# Mutational analysis of a minibinder against ribosomal protein S18-alanine N-acetyltransferase

The target is ribosomal protein S18-alanine N-acetyltransferase from Saccharospirillum.

Target sequence: MMHLTPADSRMLDRVRRIDLSAGLHPWPETALVRALQAGELQLATVGNETLGFLVSQAVLDETTLMHLAVAGEHQRQGWGWQMMQGWVEQQRRAGQQRLLLEVRTTNQAAISLYRSLGFDTVGQRRGYYVSPDDVEDALVMALTLSPTGSDPNGVGA

Starting binder sequence: MIEHSIRRFRGETVHIYKIFVNERDTINAYGLVRGGRVVTVIIQFLRDGFPFHLRRLENVDYPNAAEYIRDNLDDILEEFRRL

Modelled complex:
């Protein structure tokens, strides 16, 4: 069973290695340090194996997914979907009402994954992802959460 | 320019100040009120309307969020410039 568990600053080297192995858009080390210090980074683990991590920020009843990385050797095995599903359920149990994320418009696999979880496009930002070699547009996607029958602690409608 | 709004969150009052820094950048400062006083401050930094940094201050004690923002705005803006 995969678990999401908060990481602390001692995990920086592991998180950096995973992020670099994950592909095209690793975060700068300073951003990872900030996320670890803020308690915003969670590791995805099965047994003793770290599959990836995600970073999210909650403000009131809304949480934004800031970053998600699956270690390169664990990619294309459905772990990204399982991490997202576990994160969505975690946020629902915490009483959150809406989840937000941004995704490069060219990342069709991620967009399809998010749609399969119930995220819908709610906006687009031109030139949002800037790199030395490229400027890419972003989609903003959102998921409205409903309270579960067993966890009614969120701000209700 | 600073816009002010108030909403409810889990039975408590939250004051929200949206600070427009420039054409791309805004800061949302949230003051969570308990017992008539601000006890938690959340400062969210946004670029092009999407959050990129968050600062959370727990166990503070301000008479209101406007006083906190007024007294700390320069420090908040300086932190933004370092991001």
């Amino acid at each position: 069973m995969m678990h999401l568990t908060p990481a602390d600053s001692r995990m920086l080297d592991r998180v950096r290695r995973i992020d670099l192995s994950a592909g095209l858009h690793p975060w700068p080390e300073t951003a990872l340090v900030r996320a670890l210090q803020a308690g915003e980074l969670q590791l995805a683990t099965v047994g003793n194996e770290t599959l990836g991590f995600l970073v999210s920020q909650a403000v009131l009843d809304e949480t934004t997914l800031m970053h998600l990385a699956v270690a390169g050797e664990h990619q294309r095995q459905g772990w990204g979907w399982q991490m997202m599903q576990g994160w969505v359920e975690q946020q629902r149990r915490a009483g959150q009402q809406r989840l937000l994320l941004e995704v490069r418009t060219t990342n069709q696999a991620a967009i399809s994954l998010y749609r399969s979880l119930g995220f819908d496009t709610v906006g687009q930002r031109r030139g949002y992802y800037v790199s030395p070699d490229d400027v890419e547009d972003a989609l903003v996607m959102a998921l409205t959460l409903s309270p579960t029958g067993s966890d009614p602690n969120g701000v209700g409608a | 320019m600073i816009e002010h709004s108030i909403r409810r969150f889990r039975g408590e009052t939250v004051h929200i100040y949206k600070i427009f820094v420039n054409e791309r950048d805004t800061i949302n400062a949230y003051g969570l009120v308990r017992g008539g006083r601000v006890v938690t401050v959340i400062i969210q930094f946004l670029r092009d309307g999407f959050p990129f940094h968050l600062r959370r201050l727990e166990n503070v004690d301000y008479p209101n969020a406007a006083e906190y923002i007024r007294d700390n705005l320069d420090d908040i803006l300086e932190e933004f410039r370092r991001l």

All structures and binding outcomes described here are computed predictions, not measurements.

(1) The first variant carries Arg8Glu and Arg24Glu, at binder positions in strand 1 and a loop that have no lasting target contact. Think of the pair as a predicted upgrade to binding; it becomes the current lead. Neither glutamate gains a steady partner, so contacts do not explain the improvement, although the more negative overall charge may contribute.

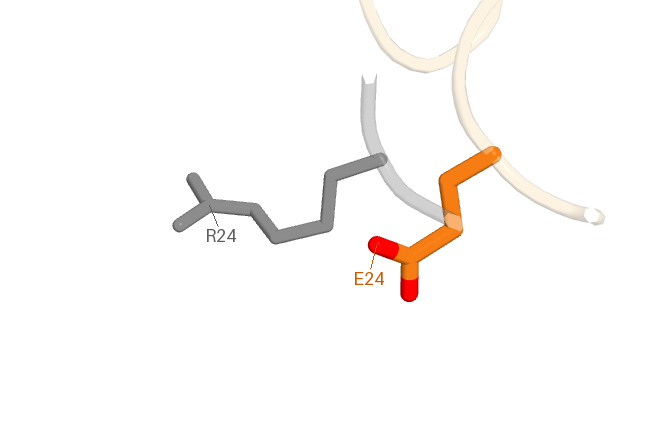
Arg24Glu, with the old side chain gray and the new one orange; target residues, blue in close-ups, are too distant to appear. Only one of the repeated predictions is pictured each time, with dashes for its possible hydrogen bonds; only those that persist from model to model count as bonds in the text.

(2) Phe9Tyr alters a strand 1 ring lying against target Leu60 and Asp61, and Asp48Tyr a loop residue touching target Arg125. The pair is a predicted loss for binding, and both mutations are dropped. Tyr9 keeps its partners, while Tyr48 makes a backbone hydrogen bond to target Arg125 and meets target Tyr128. Binder Arg10 and Phe50, however, lose target Gln96 and Val140 respectively, which may outweigh those additions.

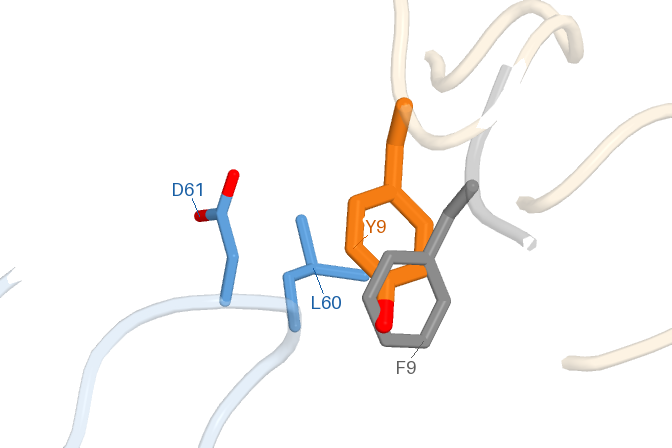
Phe9Tyr beside target Leu60 and Asp61.

(3) Tyr30Phe changes a strand 3 ring resting on target Val59 and Leu60, while Arg47Ser and Asp48Glu change two neighbors of target Arg125. This variant is predicted to engage the target less strongly than the current lead. These contacts persist, and Ser47 adds a hydrogen bond to target Arg125, so the interface offers no clear explanation.

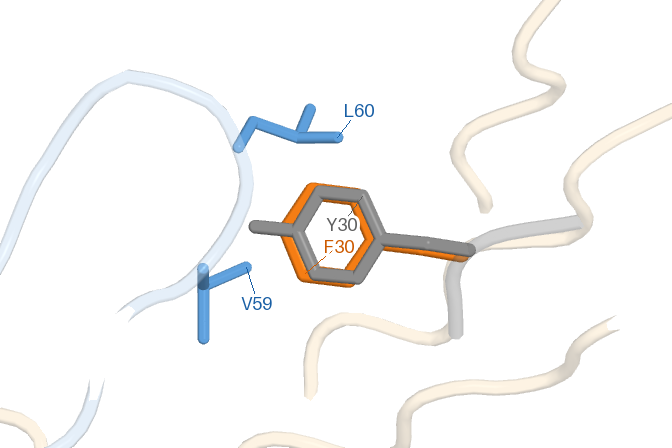
Tyr30Phe beside target Val59 and Leu60.

(4) Arg47Lys replaces a strand 4 residue whose backbone bonds to target Arg125, and Pro51Ile a strand 5 residue against target Thr64. Think of these as a large downgrade to predicted binding. The binder shifts, neither new residue holds a steady contact, and binder Arg10 loses its bonds to target Ala94 and Gln96. Proline's constrained backbone may help position this segment.

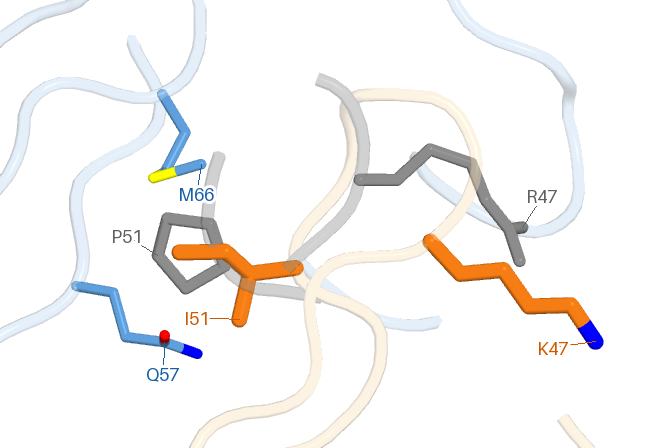
Pro51Ile and Arg47Lys with target Gln57 and Met66, the old binder superimposed on the new pose.

(5) Arg10Asn alters the loop residue bonded to target Ala94 and Gln96. In strand 5, Phe50Tyr alters a ring set among target Thr64, Leu101, Glu102, Arg125 and Val140, and Leu54His a contact with target Gln57 and Val59. The combination is a heavy loss for modelled binding. The binder cannot be placed reliably, so the damage cannot be traced to any one site.

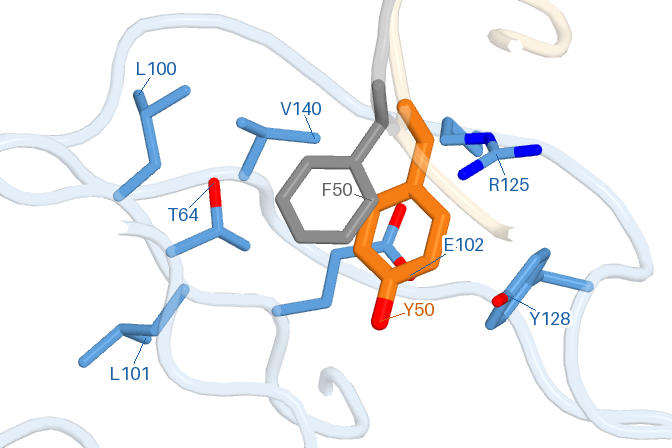
Phe50Tyr superimposed on the earlier pose, among target residues including Thr64, Leu101 and Glu102.

(6) Leu32Met changes a strand 3 residue that grazes target Leu60, and Phe50His changes the ring beside target Thr64 and Leu101. The variant is expected to engage the target far less strongly than the current lead. Met32 settles against target Leu60. His50 hydrogen-bonds to target Glu102 and Arg125 but leaves Thr64, Leu101 and Val140, suggesting that polar bonds compensate poorly for nonpolar packing here.

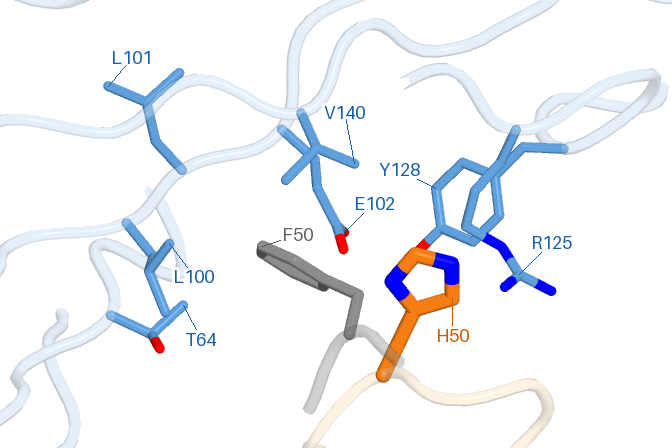
Phe50His among target residues including Glu102, Arg125 and Tyr128.

(7) Gln44Met, at a strand 4 position just reaching target Val59, accompanies Phe50Tyr in the site around target Leu101. Think of this pairing as a steep predicted downgrade. No dependable bound arrangement emerges. The cost of burying tyrosine's hydroxyl is one possible cause, but the methionine could also matter.

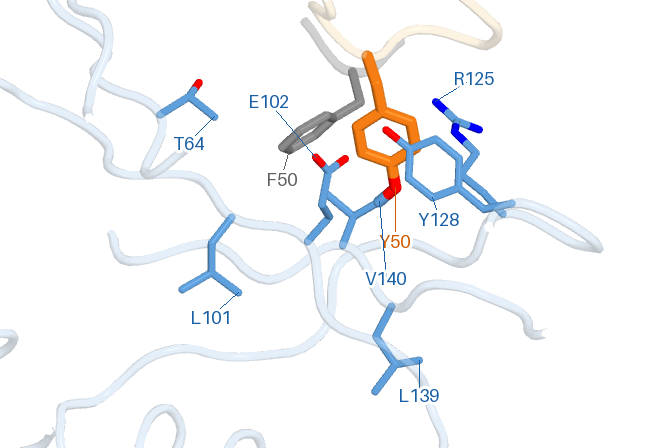
Phe50Tyr with target residues including Leu101, Leu139 and Val140.

(8) Arg7Glu reverses a strand 1 charge that forms a salt bridge with target Asp61. Phe9Tyr and Phe50Tyr add hydroxyls to the rings against target Leu60 and Leu101, respectively. The set counts as a major loss for computed binding. The binder's position becomes uncertain, though repulsion between Glu7 and target Asp61 is a plausible contributor.

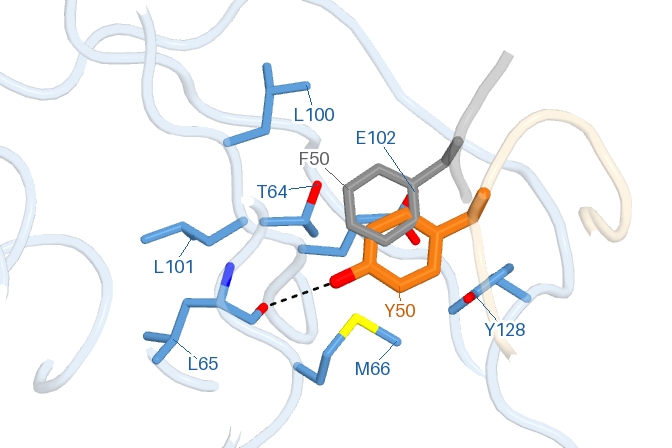
Phe50Tyr with target residues including Thr64, Leu65 and Met66.

(9) Phe50Tyr, in the site spanning target Thr64 and Val140, is joined by Phe52Met, at a strand 5 position brushing target Met66. Predicted engagement is far weaker than for the current lead. Tyr50 bonds to the backbone of target Leu65 and meets Tyr128, but gives up target Arg125 and Val140, while Met52 remains peripheral. The hydroxyl may draw the ring out of a more favorable seat.

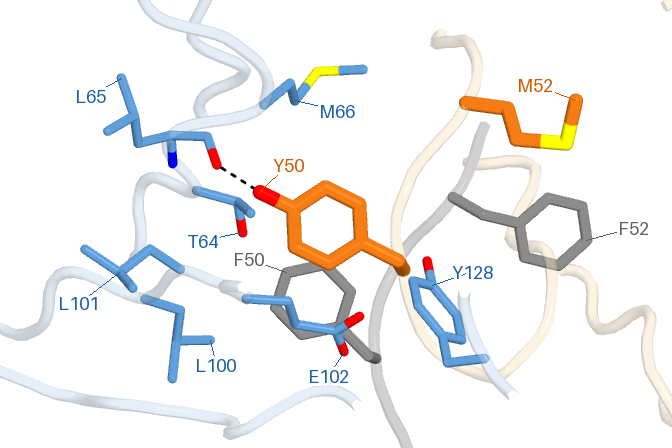
Phe50Tyr and Phe52Met near target Thr64, Leu65, Met66 and Tyr128.

(10) Phe9Leu removes the ring against target Leu60 and Asp61, and Arg56Val a strand 5 side chain bonded to the backbone of target Ala58. Think of them as a large downgrade to modelled binding. Leu9 keeps both partners, but Val56 loses contact, as expected of a short side chain without a hydrogen-bond donor. Binder Arg10 also loses its bonds, which probably adds to the cost.

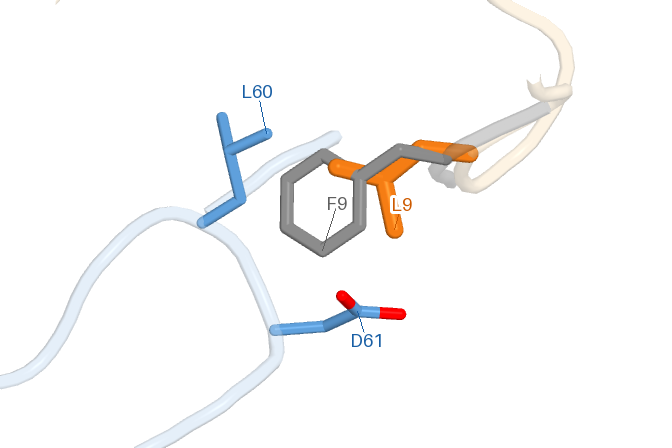
Phe9Leu beside target Leu60 and Asp61, the old binder superimposed on the new pose.

(11) Gln44Glu places a charge at the fringe of target Val59, and Leu54Phe enlarges the residue against target Gln57 and Val59. The pair is a severe loss for predicted binding. Glu44 stays marginal, while Phe54 extends its reach to target Thr64 and Met66. These contacts do not explain the decline; an awkwardly fitting ring or a charge near nonpolar surface might.

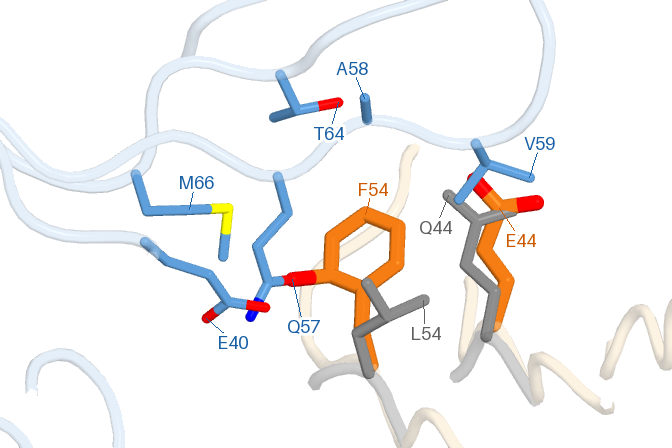
Leu54Phe and Gln44Glu near target Gln57, Val59, Thr64 and Met66.

(12) Tyr30Phe and Leu54Asn change two residues touching target Val59, and Phe50Glu replaces the ring beside target Leu101 and Glu102. This variant is computed to engage the target far less strongly than the current lead. Its placement is unresolved, but it probably suffers from making two hydrophobic contacts polar and bringing an acid near target Glu102.

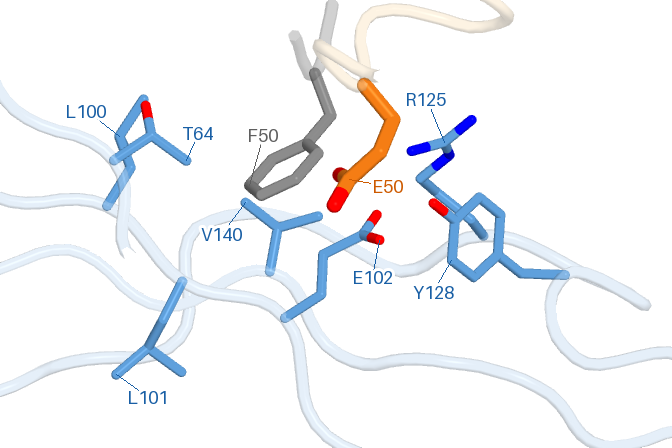
Phe50Glu superimposed on the earlier pose, near target Leu101, Glu102 and Arg125.

(13) Arg7Lys changes the salt-bridge partner of target Asp61, and Gln44Ile the residue skimming target Val59. Think of these as a sharp downgrade to expected binding. The modelled complex is too uncertain to yield contacts. Lysine keeps the charge but may not reproduce arginine's reach and bonding geometry, and the isoleucine could equally be responsible.

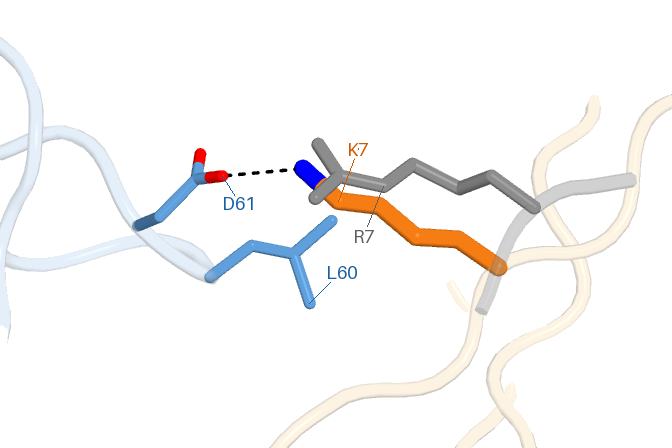
Arg7Lys beside target Leu60 and Asp61.

(14) Glu12Tyr in strand 2 and Phe80Gln in the helix change residues without stable target contacts, while Phe52Tyr changes the ring that brushes target Met66. The trio is a predicted winner for binding and joins Arg8Glu and Arg24Glu in the current lead. Tyr52 still only grazes target Met66, the other two gain no partners, and binder Asp48 loses target Arg125. The gain has no evident source in the contacts and cannot be assigned to one mutation.

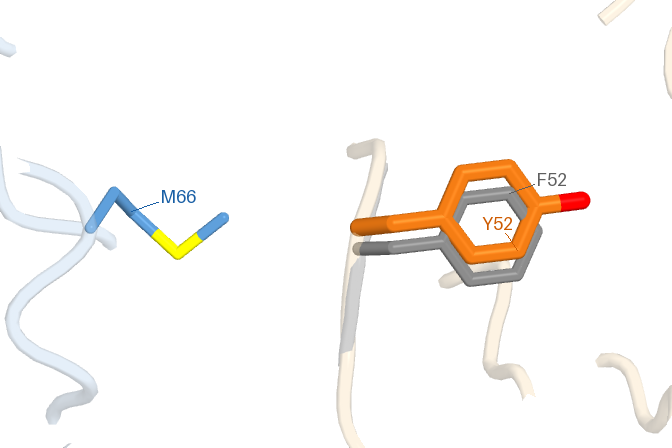
Phe52Tyr beside target Met66.

(15) Arg7Leu and Phe9Asn replace two partners of target Asp61, and Leu54Val shortens the residue against target Gln57 and Val59. The variant is predicted to engage the target much less strongly than the current lead. Val54 keeps its partners, but Leu7 has none, and Asn9 trades packing for a hydrogen bond to target Asp61. Binder Arg10 takes over the salt bridge, so reduced cover of target Leu60 may be the greater cost.

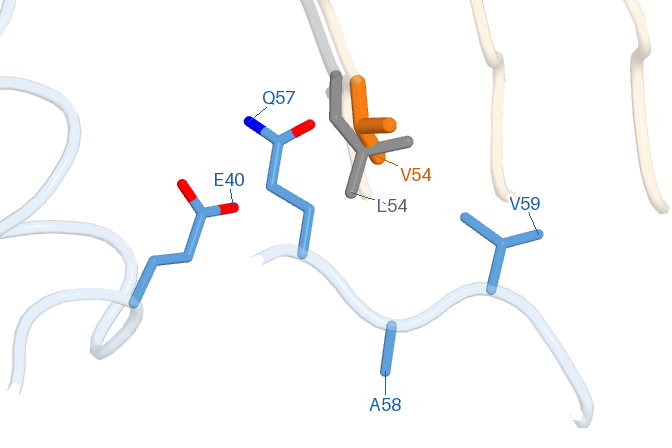
Leu54Val near target Glu40, Gln57, Ala58 and Val59.

(16) Tyr30Trp enlarges the ring over target Val59 and Leu60, and Arg47Tyr replaces the residue whose backbone bonds to target Arg125. Think of the two as a major predicted downgrade. Trp30 retains only target Val59, Tyr47 holds no regular contact, and binder Arg10 loses target Ala94 and Gln96. The bulky rings may disturb how the sheet sits on the target.

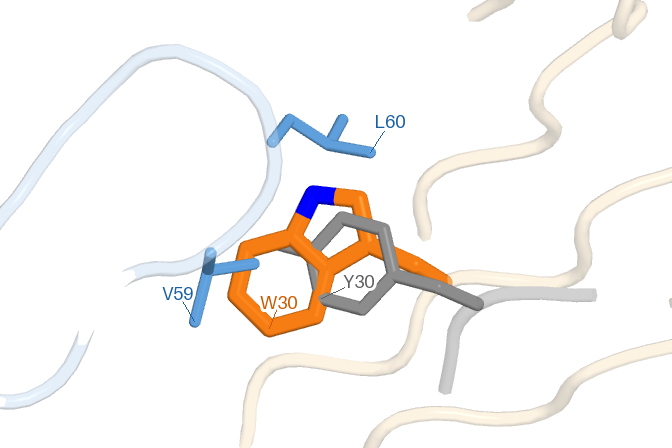
Tyr30Trp beside target Val59 and Leu60.

(17) Pro51Trp changes the contact with target Thr64, and His53Lys a strand 5 residue lightly touching target Arg34 and Gln57. Together they are a heavy loss for computed binding. No trustworthy binding geometry results. Tryptophan may crowd the proline's site, and lysine may be repelled by target Arg34.

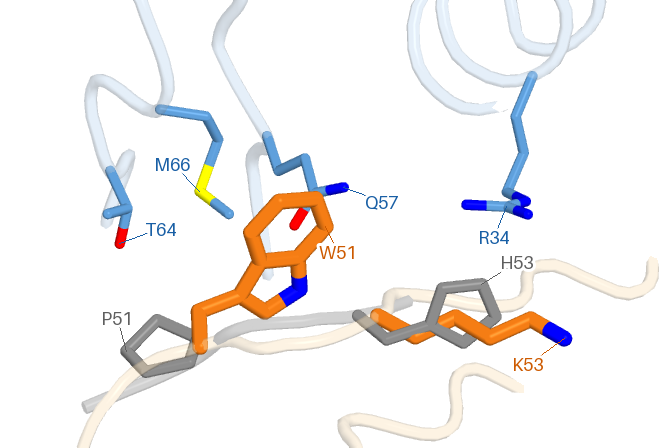
Pro51Trp and His53Lys superimposed on the earlier pose, with target Arg34, Gln57, Thr64 and Met66.

(18) Phe9Tyr and, in strand 2, Val14Ile enlarge two residues against target Leu60, while Arg56Gly removes the side chain bonded to target Ala58. Modelled engagement falls far below that of the current lead. The binder has no well-defined placement. Glycine cannot supply arginine's bond and tends to destabilize strands, either of which could contribute.

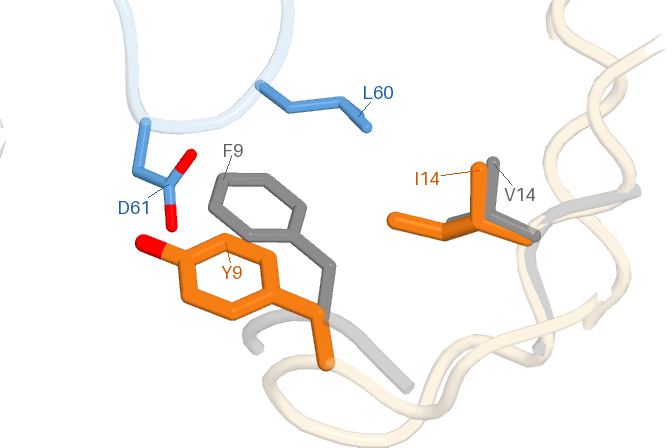
Phe9Tyr and Val14Ile superimposed on the earlier pose, beside target Leu60 and Asp61.

(19) Phe50His replaces the ring in the site around target Leu101, and Leu54Ile reshapes the contact with target Gln57 and Val59. Think of this pair as a large downgrade to predicted binding. His50 makes only a hydrogen bond to target Glu102, and both Ile54 and binder Ile42 lose target Val59. Lost hydrophobic packing seems the likely cause, despite new contacts from binder Gln44 and Pro51.

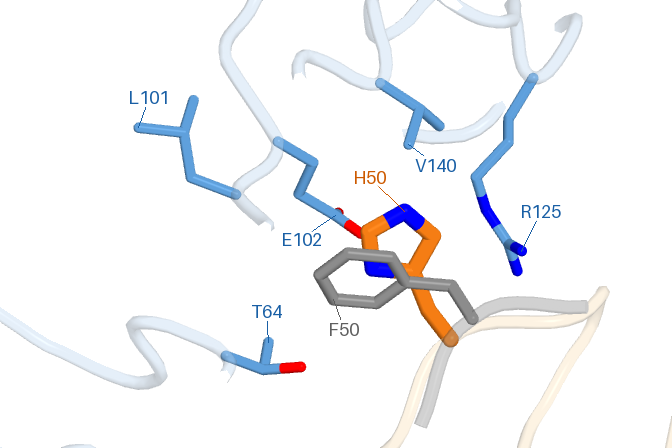
Phe50His among target Thr64, Leu101, Glu102, Arg125 and Val140.

The best design overall is variant 14, which carries Arg8Glu, Glu12Tyr, Arg24Glu, Phe52Tyr and Phe80Gln. It is predicted to bind far better than the starting binder, and its interface is modelled with confidence.

Final binder sequence: MIEHSIREFRGYTVHIYKIFVNEEDTINAYGLVRGGRVVTVIIQFLRDGFPYHLRRLENVDYPNAAEYIRDNLDDILEEQRRL

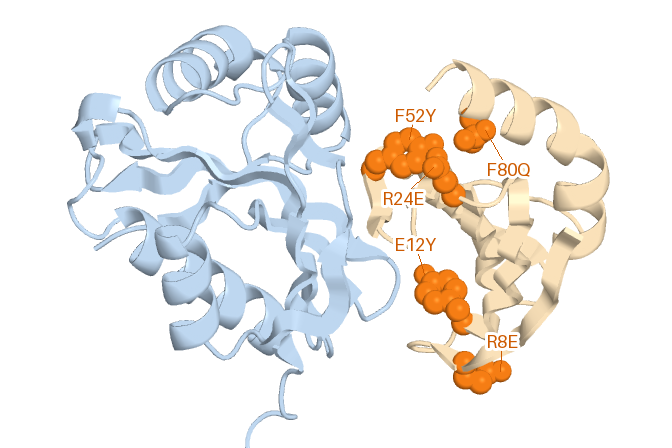
The final complex, with the target pale blue, the binder pale orange and the side chains that differ from the start as orange spheres.

The predictions favor a binder that covers two largely nonpolar patches. Around target Val59 and Leu60, this means aromatic Phe9 and Tyr30 together with aliphatic Val14, Ile42 and Leu54. In the site formed by target Thr64, Leu101, Glu102, Arg125 and Val140, it means phenylalanine at binder position 50, followed by proline. Arginines supply the surrounding polar links: binder Arg7 to target Asp61, Arg10 to target Gln96 and the backbone of Ala94 and Gly95, Arg56 to the backbone of target Ala58, and Arg47, through its own backbone, to target Arg125.

The predictions disfavor tyrosine, histidine or glutamate at position 50, reshaping Leu54, and replacing Phe9, Tyr30, Pro51 or these arginines, even conservatively. Because every variant combines mutations, each of these preferences is an inference. The favored changes leave the main contacts intact and lie at the rim of the interface or away from it.